User: The target is a TNase-like domain-containing protein: MYEYKCDITRVVDGDTVDAEIDLGFDIIFKSRIRLYGIDTPESRTSNKDEKARGKLAAKFLSDSILHADNIVVQTKLDKKGKFGRVLGVIVADDVDLNQALIDNYHAVPYTGQSKTLTAQMHQKNKEKLLELGKYEEVTD
The starting nanobody, numbered sequentially, is: DVQLVESGGGLVQPGGSLRLSCAASESISRSRYWAWYRQGPGEQRELVAVILRSGEAFYADSVKGRFTISRDNAKNMVYLLMSNLRPEDTAVYYCNRENERPWGQGTQVTVSS

Structure prediction before any mutation:
């Protein structure tokens, strides 16, 4: 596992960011980073409930990044990202943001499970966010 | 590097029970989640169960209601209690943190009459 300083230039959604990764030797690598081992609700979907929760996850990530002085990506050595994406763990001021998203009910494990199981995990997060008053159901 | 040792497998009759254990060389409390996977003959490794740091657990549909994942942070152990076992549960079972290397040797579970 390698670790690189980076600047996050855009939060694409709760599990995807664009970044400028410092490779050392004055080399900056511009790439999209997919947050390893987690999945967040889709923020660009016609499903309004999922879209709203996806935006909530993206906001949590964006706020965490905004308040951080030092951000690093810990990359996964054994996998090239699809479509030019880096796979990694984002660490902001020594806080594992991939973990923080799980702990705050914005993300679920993404570890080879079925789409059905993934949907059940997201439903449990939704129920928890509703219970905590951090989400209000959106329907049309 | 975390070293993982799976144990508790064996030959069991249909309807029987087994408890698998996973010993980790490092504290399990620092990982985002822990999981059990299995790989049957000629098959891809598949997720069986996952447990979060909170203790919340999720299960593949094929084992829901029959298997229970648990963790003991003080003993650095992750467990899989398997009940009402079926021939299709025959596989090598692996524990892992977040689908990362290294993998353990696994423990063989064989359900056969």
């Amino acid at each position: 596992m390698y670790e690189y300083k980076c600047d996050i230039t855009r939060v694409v959604d709760g599990d995807t960011v664009d970044a400028e990764i410092d490779l050392g030797f004055d080399i900056i690598f511009k790439s999209r980073i997919r947050l390893y081992g987690i999945d967040t609700p889709e923020s660009r979907t016609s499903n309004k409930d999922e879209k709203a929760r996806g935006k909530l996850a993206a906001k949590f990530l964006s706020d965490s990044i905004l308040h951080a002085d030092n951000i690093v990506v810990q990359t996964k050595l054994d996998k090239k990202g699809k479509f030019g994406r880096v796979l990694g763990v984002i660490v902001a001021d020594d806080v594992d943001l991939n973990q923080a998203l799980i702990d705050n009910y914005h993300a679920v494990p993404y570890t080879g499970q079925s789409k059905t199981l993934t949907a059940q995990m997201h439903q449990k997060n939704k129920e928890k966010l509703l219970e905590l008053g951090k989400y209000e159901e959106v329907t049309d | 590097d975390v070293q993982l040792v799976e144990s508790g497998g064996g030959l069991v009759q249909p309807g029987g029970s087994l408890r698998l254990s996973c010993a980790a060389s490092e504290s399990i409390s620092r990982s985002r989640y822990w999981a059990w996977y299995r790989q049957g003959p000629g098959e891809q490794r598949e997720l069986v169960a996952v447990i979060l740091r909170s203790g919340e657990a999720f299960y593949a549909d094929s084992v829901k209601g029959r298997f229970t994942i648990s963790r003991d942070n003080a003993k650095n152990m992750v467990y899989l209690l398997m009940s009402n076992l079926r021939p299709e549960d025959t596989a090598v079972y692996y524990c892992n943190r977040e689908n990362e290397r290294p993998w353990g040797q696994g423990t063989q579970v064989t359900v056969s009459s």
Every structure and outcome discussed here is computed, not measured.

Round one: tell me what R32V, Y33N and N99Y do to affinity for the target.

Model: They sharply lower predicted affinity. In the template, CDR1's R32 forms a salt bridge with target D96, Y33 hydrogen-bonds to the backbone of target G37, and CDR3's N99 bonds through its backbone to target Y36. The variant has no reliable pose, and no single mutation can be blamed.

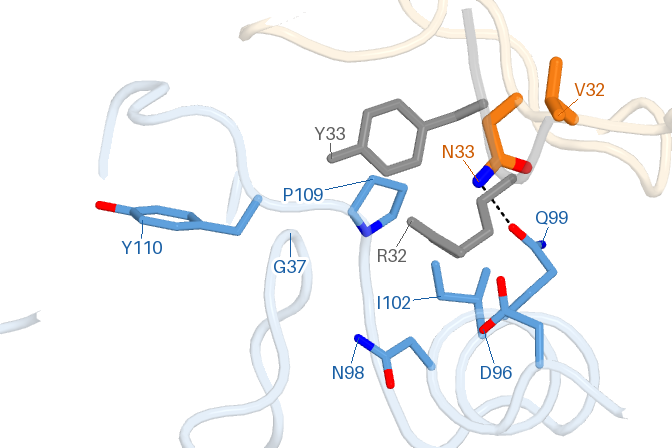
Y33N and R32V near target G37, D96 and I102, with old side chains gray, new ones orange and target residues blue. The close-ups each come from a single predicted structure, whose polar contacts are dashed; the discussion ignores those that don't recur across predictions.

User: For the F58L variant, indicate the direction of any change in binding.

Model: Steeply downward, in the prediction. F58 in CDR2 rests against target M121 and K124, and with leucine the binder finds no convincing placement. Leucine is also hydrophobic, so the ring's broad, flat surface probably matters.

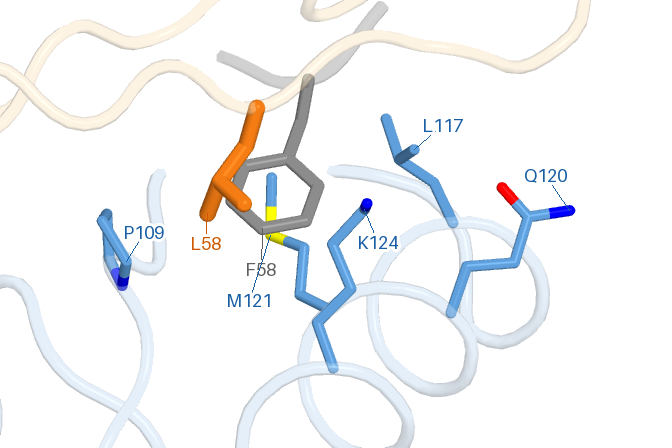
F58L beside target M121 and K124.

User: Gain, loss or no change from Y33T, Y59M and N99S?

Model: A large predicted loss, with no dependable pose. Threonine may be too small to replace Y33's ring against target G37, I102, P109 and T111. However, binder N99 and Y59, which only grazes target L117, change too.

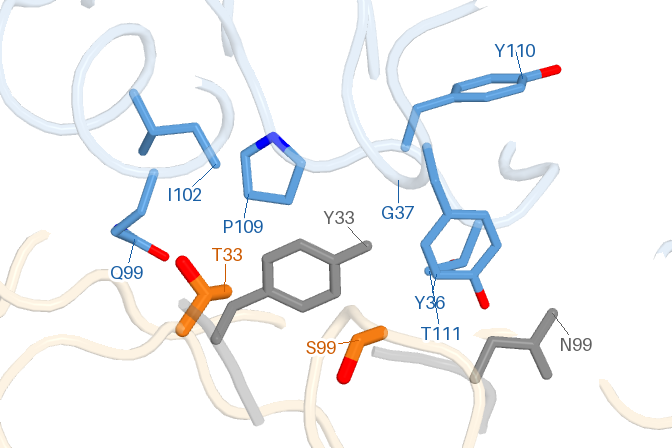
Y33T and N99S near target Y36, G37 and P109.

User: Does Y59M alone give better affinity than the template has?

Model: No, about equal predicted affinity, so the template stands. Either side chain merely brushes target L117. This suggests that the previous loss comes from Y33T, N99S or both.

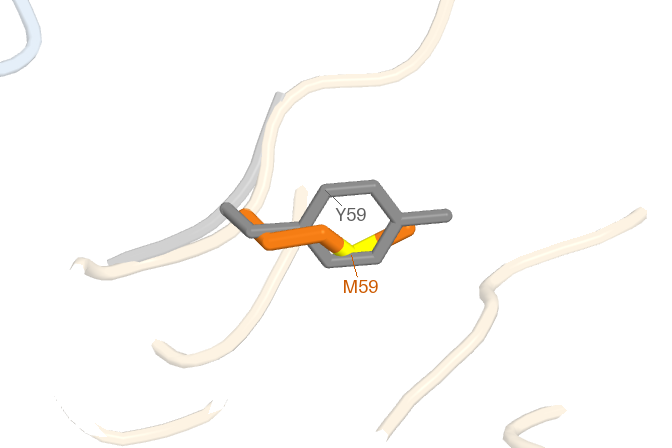
Y59M, with no target residue close enough to draw.

User: Tell me what R32F does to affinity.

Model: It greatly lowers predicted affinity, and the pose becomes uncertain. Besides pairing with target D96, R32 lies along target N98, Q99 and I102. A rigid ring gives up the salt bridge and may fit poorly where a flexible chain sits.

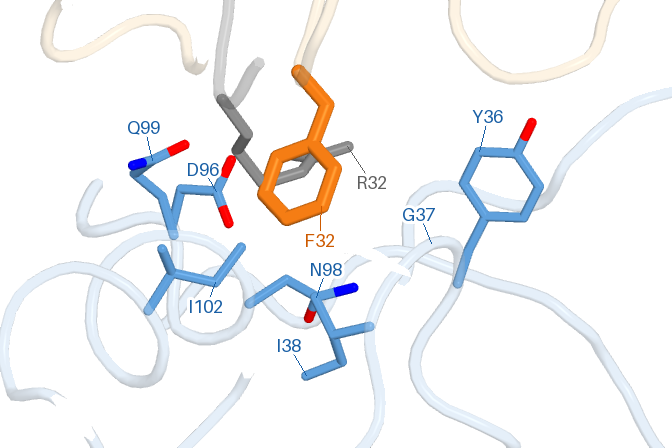
R32F among target D96, N98, Q99 and I102.

User: Which way does binding move with R32T, R53S and Y59K?

Model: Far downward, as modelled, with no trustworthy pose. Binder R32 and CDR2's R53 both lean on target Q99, so shortening them plausibly strips away packing there. Lysine at the peripheral binder position 59 could also contribute.

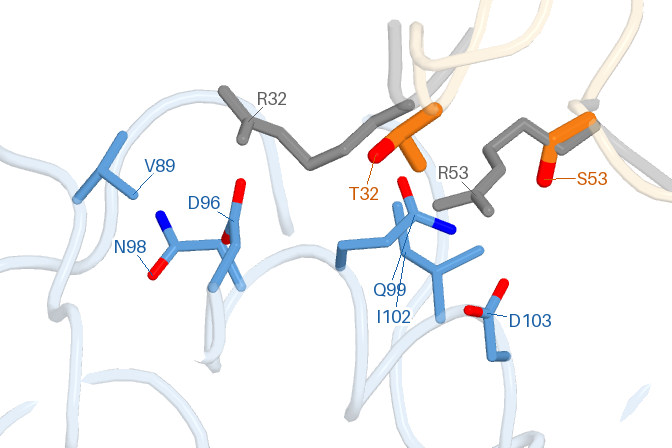
R32T and R53S, overlaid on the template's pose, near target D96 and Q99.

User: Gain, loss or no change from R101H?

Model: No real predicted change, and it is not kept. Neither arginine nor histidine at this CDR3 position makes lasting contact with the target.

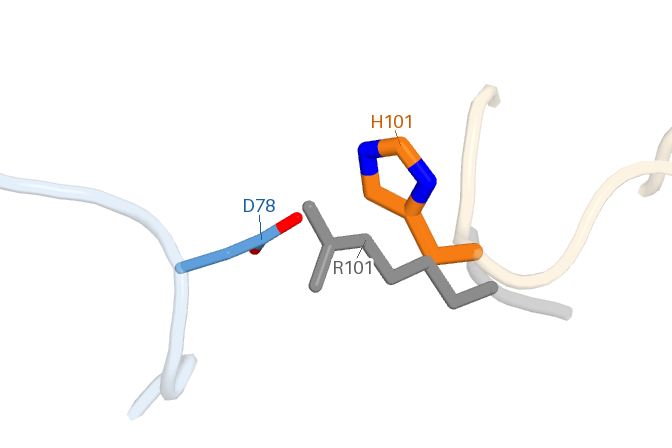
R101H with target D78.

User: Do R32M, F58Y and E100Y give better affinity than the template has?

Model: Yes, better predicted affinity, and this becomes the template. M32 gives up the salt bridge to target D96 but escapes likely repulsion from target K76, keeps arginine's packing and adds target I38. Y58 preserves the ring against target M121 and K124. In CDR3, Y100 packs against target K76 in place of glutamate's salt bridge, while binder E56 gains one with target K124. The credit cannot be divided among the three.

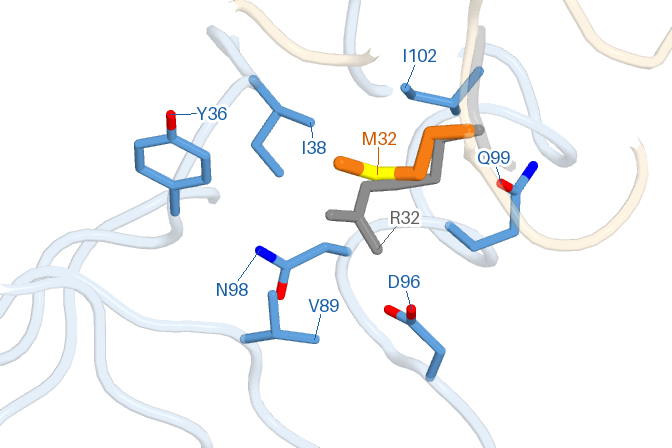
R32M among target I38, N98, Q99 and I102.

User: Tell me what Y33N, R53L and Y100F do to affinity.

Model: They lower predicted affinity severely, leaving no credible pose. The template's Y33 hydrogen-bonds to the backbones of target G37 and Y110, R53 bonds to target Q99, and Y100 touches target K76. Losing the ring at 33 or the polar tip at 53 could be responsible, though nothing is isolated.

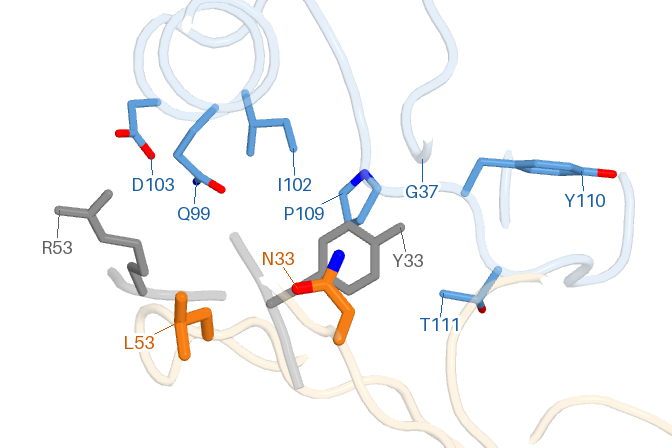
Y33N and R53L near target G37, Q99 and Y110.

User: For Y100T, indicate the direction of any change in binding.

Model: Strongly downward, by prediction. Threonine loses the packing on target K76 and only skims target Y36. Elsewhere, binder R53 trades its hydrogen bond to target Q99 for a salt bridge with target D103. Glutamate and tyrosine both reach target K76, so threonine is probably too short.

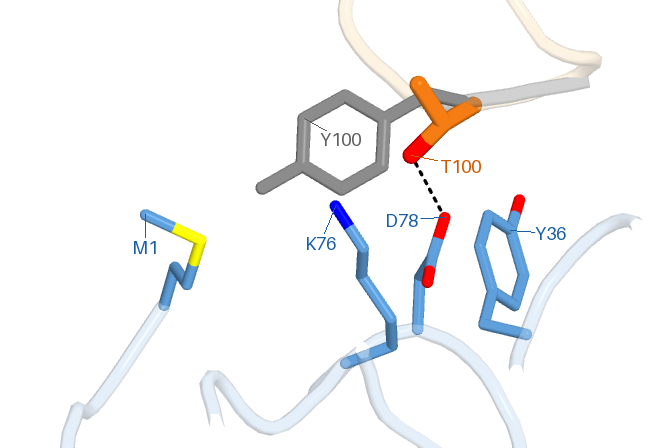
Y100T near target Y36 and K76.

User: Gain, loss or no change from S29A, R53Q and R101P?

Model: A predicted gain, and all three enter the template. Q53 keeps the hydrogen bond to target Q99 without a charge, while binder positions 29 and 101 have no stable target contact before or after. Binder Y100 gains a hydrogen bond to the backbone of target L77. Proline might steady CDR3 next to it, but that is only an inference.

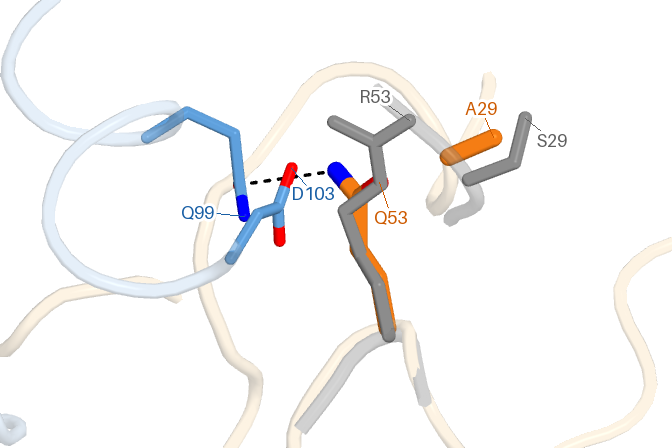
R53Q and S29A with target Q99 and D103.

User: Does R30S give better affinity than the template has?

Model: No, computed affinity is about equal, so R30 stays. This CDR1 position does not consistently touch the target with either side chain.

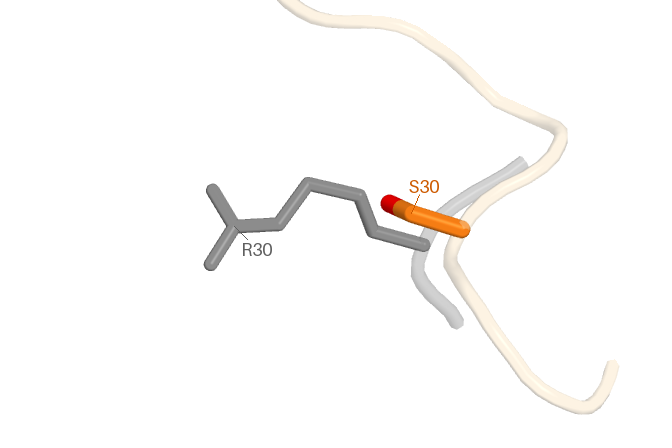
R30S, with no target residue near enough to show.

User: Tell me what E56W does to affinity.

Model: It raises predicted affinity and joins the template. E56 in CDR2 packs against target K124 and forms a salt bridge with it. Tryptophan spreads across target Y105, K124 and K128. Lysines have long hydrocarbon stems, and covering those along with a tyrosine seems to outweigh an exposed charge pair.

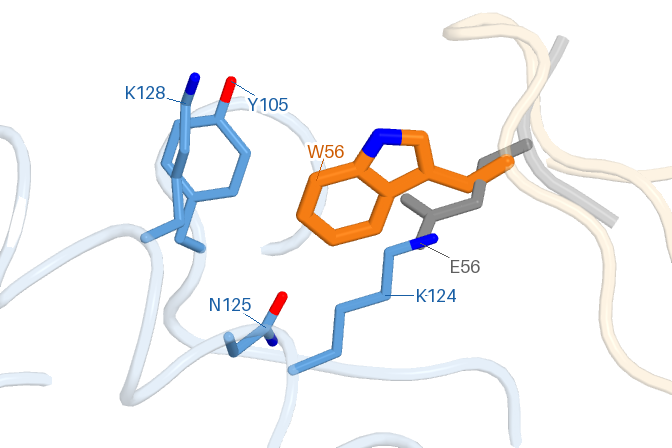
E56W beside target Y105, K124 and K128.

User: In which direction do Y33T, Y58D and Y100I shift binding?

Model: Sharply downward in the model, with no settled pose. Three binder rings go at once: Y33 from target G37 and P109, Y58 from target M121 and K124, and Y100 from target Y36, K76 and L77. The losses with F58L and Y100T suggest there could be several causes.

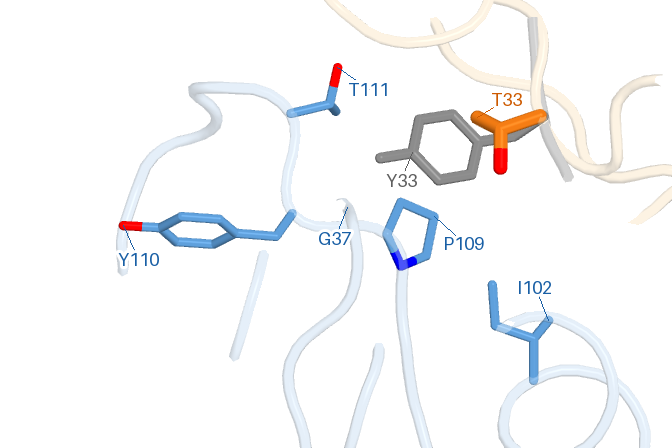
Y33T, overlaid on the template's pose, near target G37, P109 and T111.

User: Gain, loss or no change from L52F?

Model: A large predicted loss. L52 in CDR2 sits against target P109, and the phenylalanine variant cannot be placed with confidence. The space may be too tight for a ring.

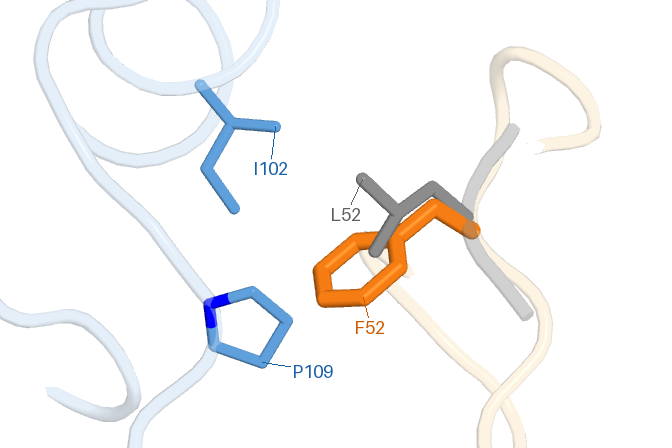
L52F, overlaid on the template's pose, near target I102 and P109.

User: Do S31A, Y33F and V50I give better affinity than the template has?

Model: No, about equal predicted affinity, so none is kept. F33 still packs on target P109 and T111 but loses both backbone hydrogen bonds and its packing on target G37 and I102. Binder M32 also loses target G37 and I38. Binder Y37 and N99 gain contacts with target T111, which may compensate. A31 grazes target Q99 and I50 touches target P109, like the residues they replace. The ring at 33 appears to matter more than its hydroxyl.

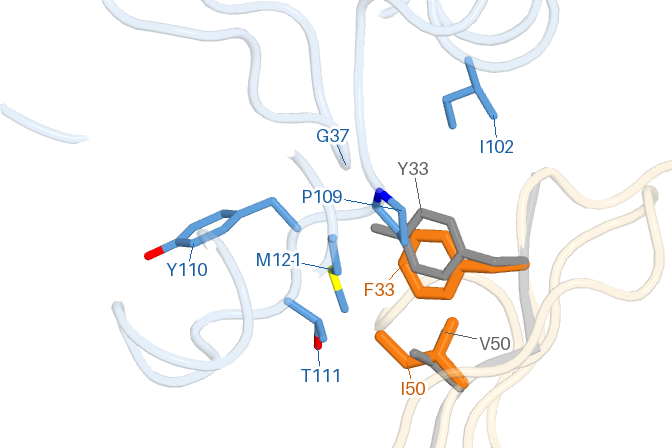
Y33F and V50I near target G37, P109 and T111.

User: Which design is best overall, and what does this target want from a binder?

Model: The best carries S29A, R32M, R53Q, E56W, Y58 in place of F58, E100Y and R101P. It has a confidently modelled interface and is predicted to bind far better than the start: DVQLVESGGGLVQPGGSLRLSCAASESIARSMYWAWYRQGPGEQRELVAVILQSGWAYYADSVKGRFTISRDNAKNMVYLLMSNLRPEDTAVYYCNRENYPPWGQGTQVTVSS

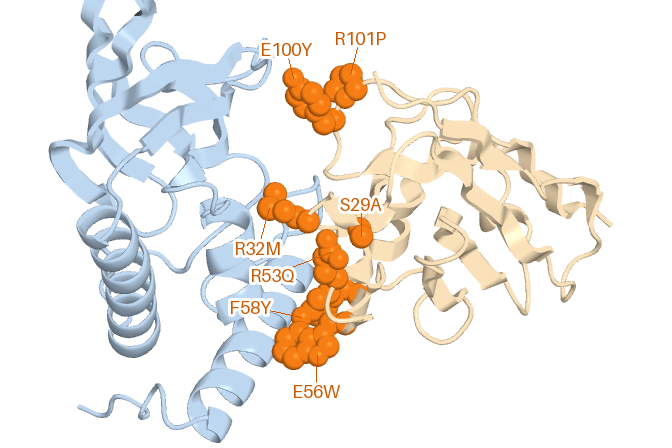
The final complex, with the target pale blue, the binder pale orange and side chains that differ from the start as orange spheres.

The predictions favor aromatic side chains at four binder positions: 33 over target G37, P109 and T111; 56 across target Y105, K124 and K128; 58 against target M121 and K124; and 100 along target Y36, K76 and L77. Binder position 32 suits a long, flexible chain such as methionine beside target I38 and I102, and 53 a polar group that reaches target Q99.

Aliphatic residues at binder positions 50 and 52 cover target P109. Binder Y37, L47, K64, E98 and N99 add supporting contacts, though none is tested alone. Binder positions 30, 59 and 101 tolerate the single changes tried.

The predictions argue against phenylalanine at binder position 32 or 52, leucine at 58 and threonine at 100. Small polar residues at 33 also look risky, though they appear only in combinations. Overall, the models favor close packing with the right shape, even at the cost of salt bridges.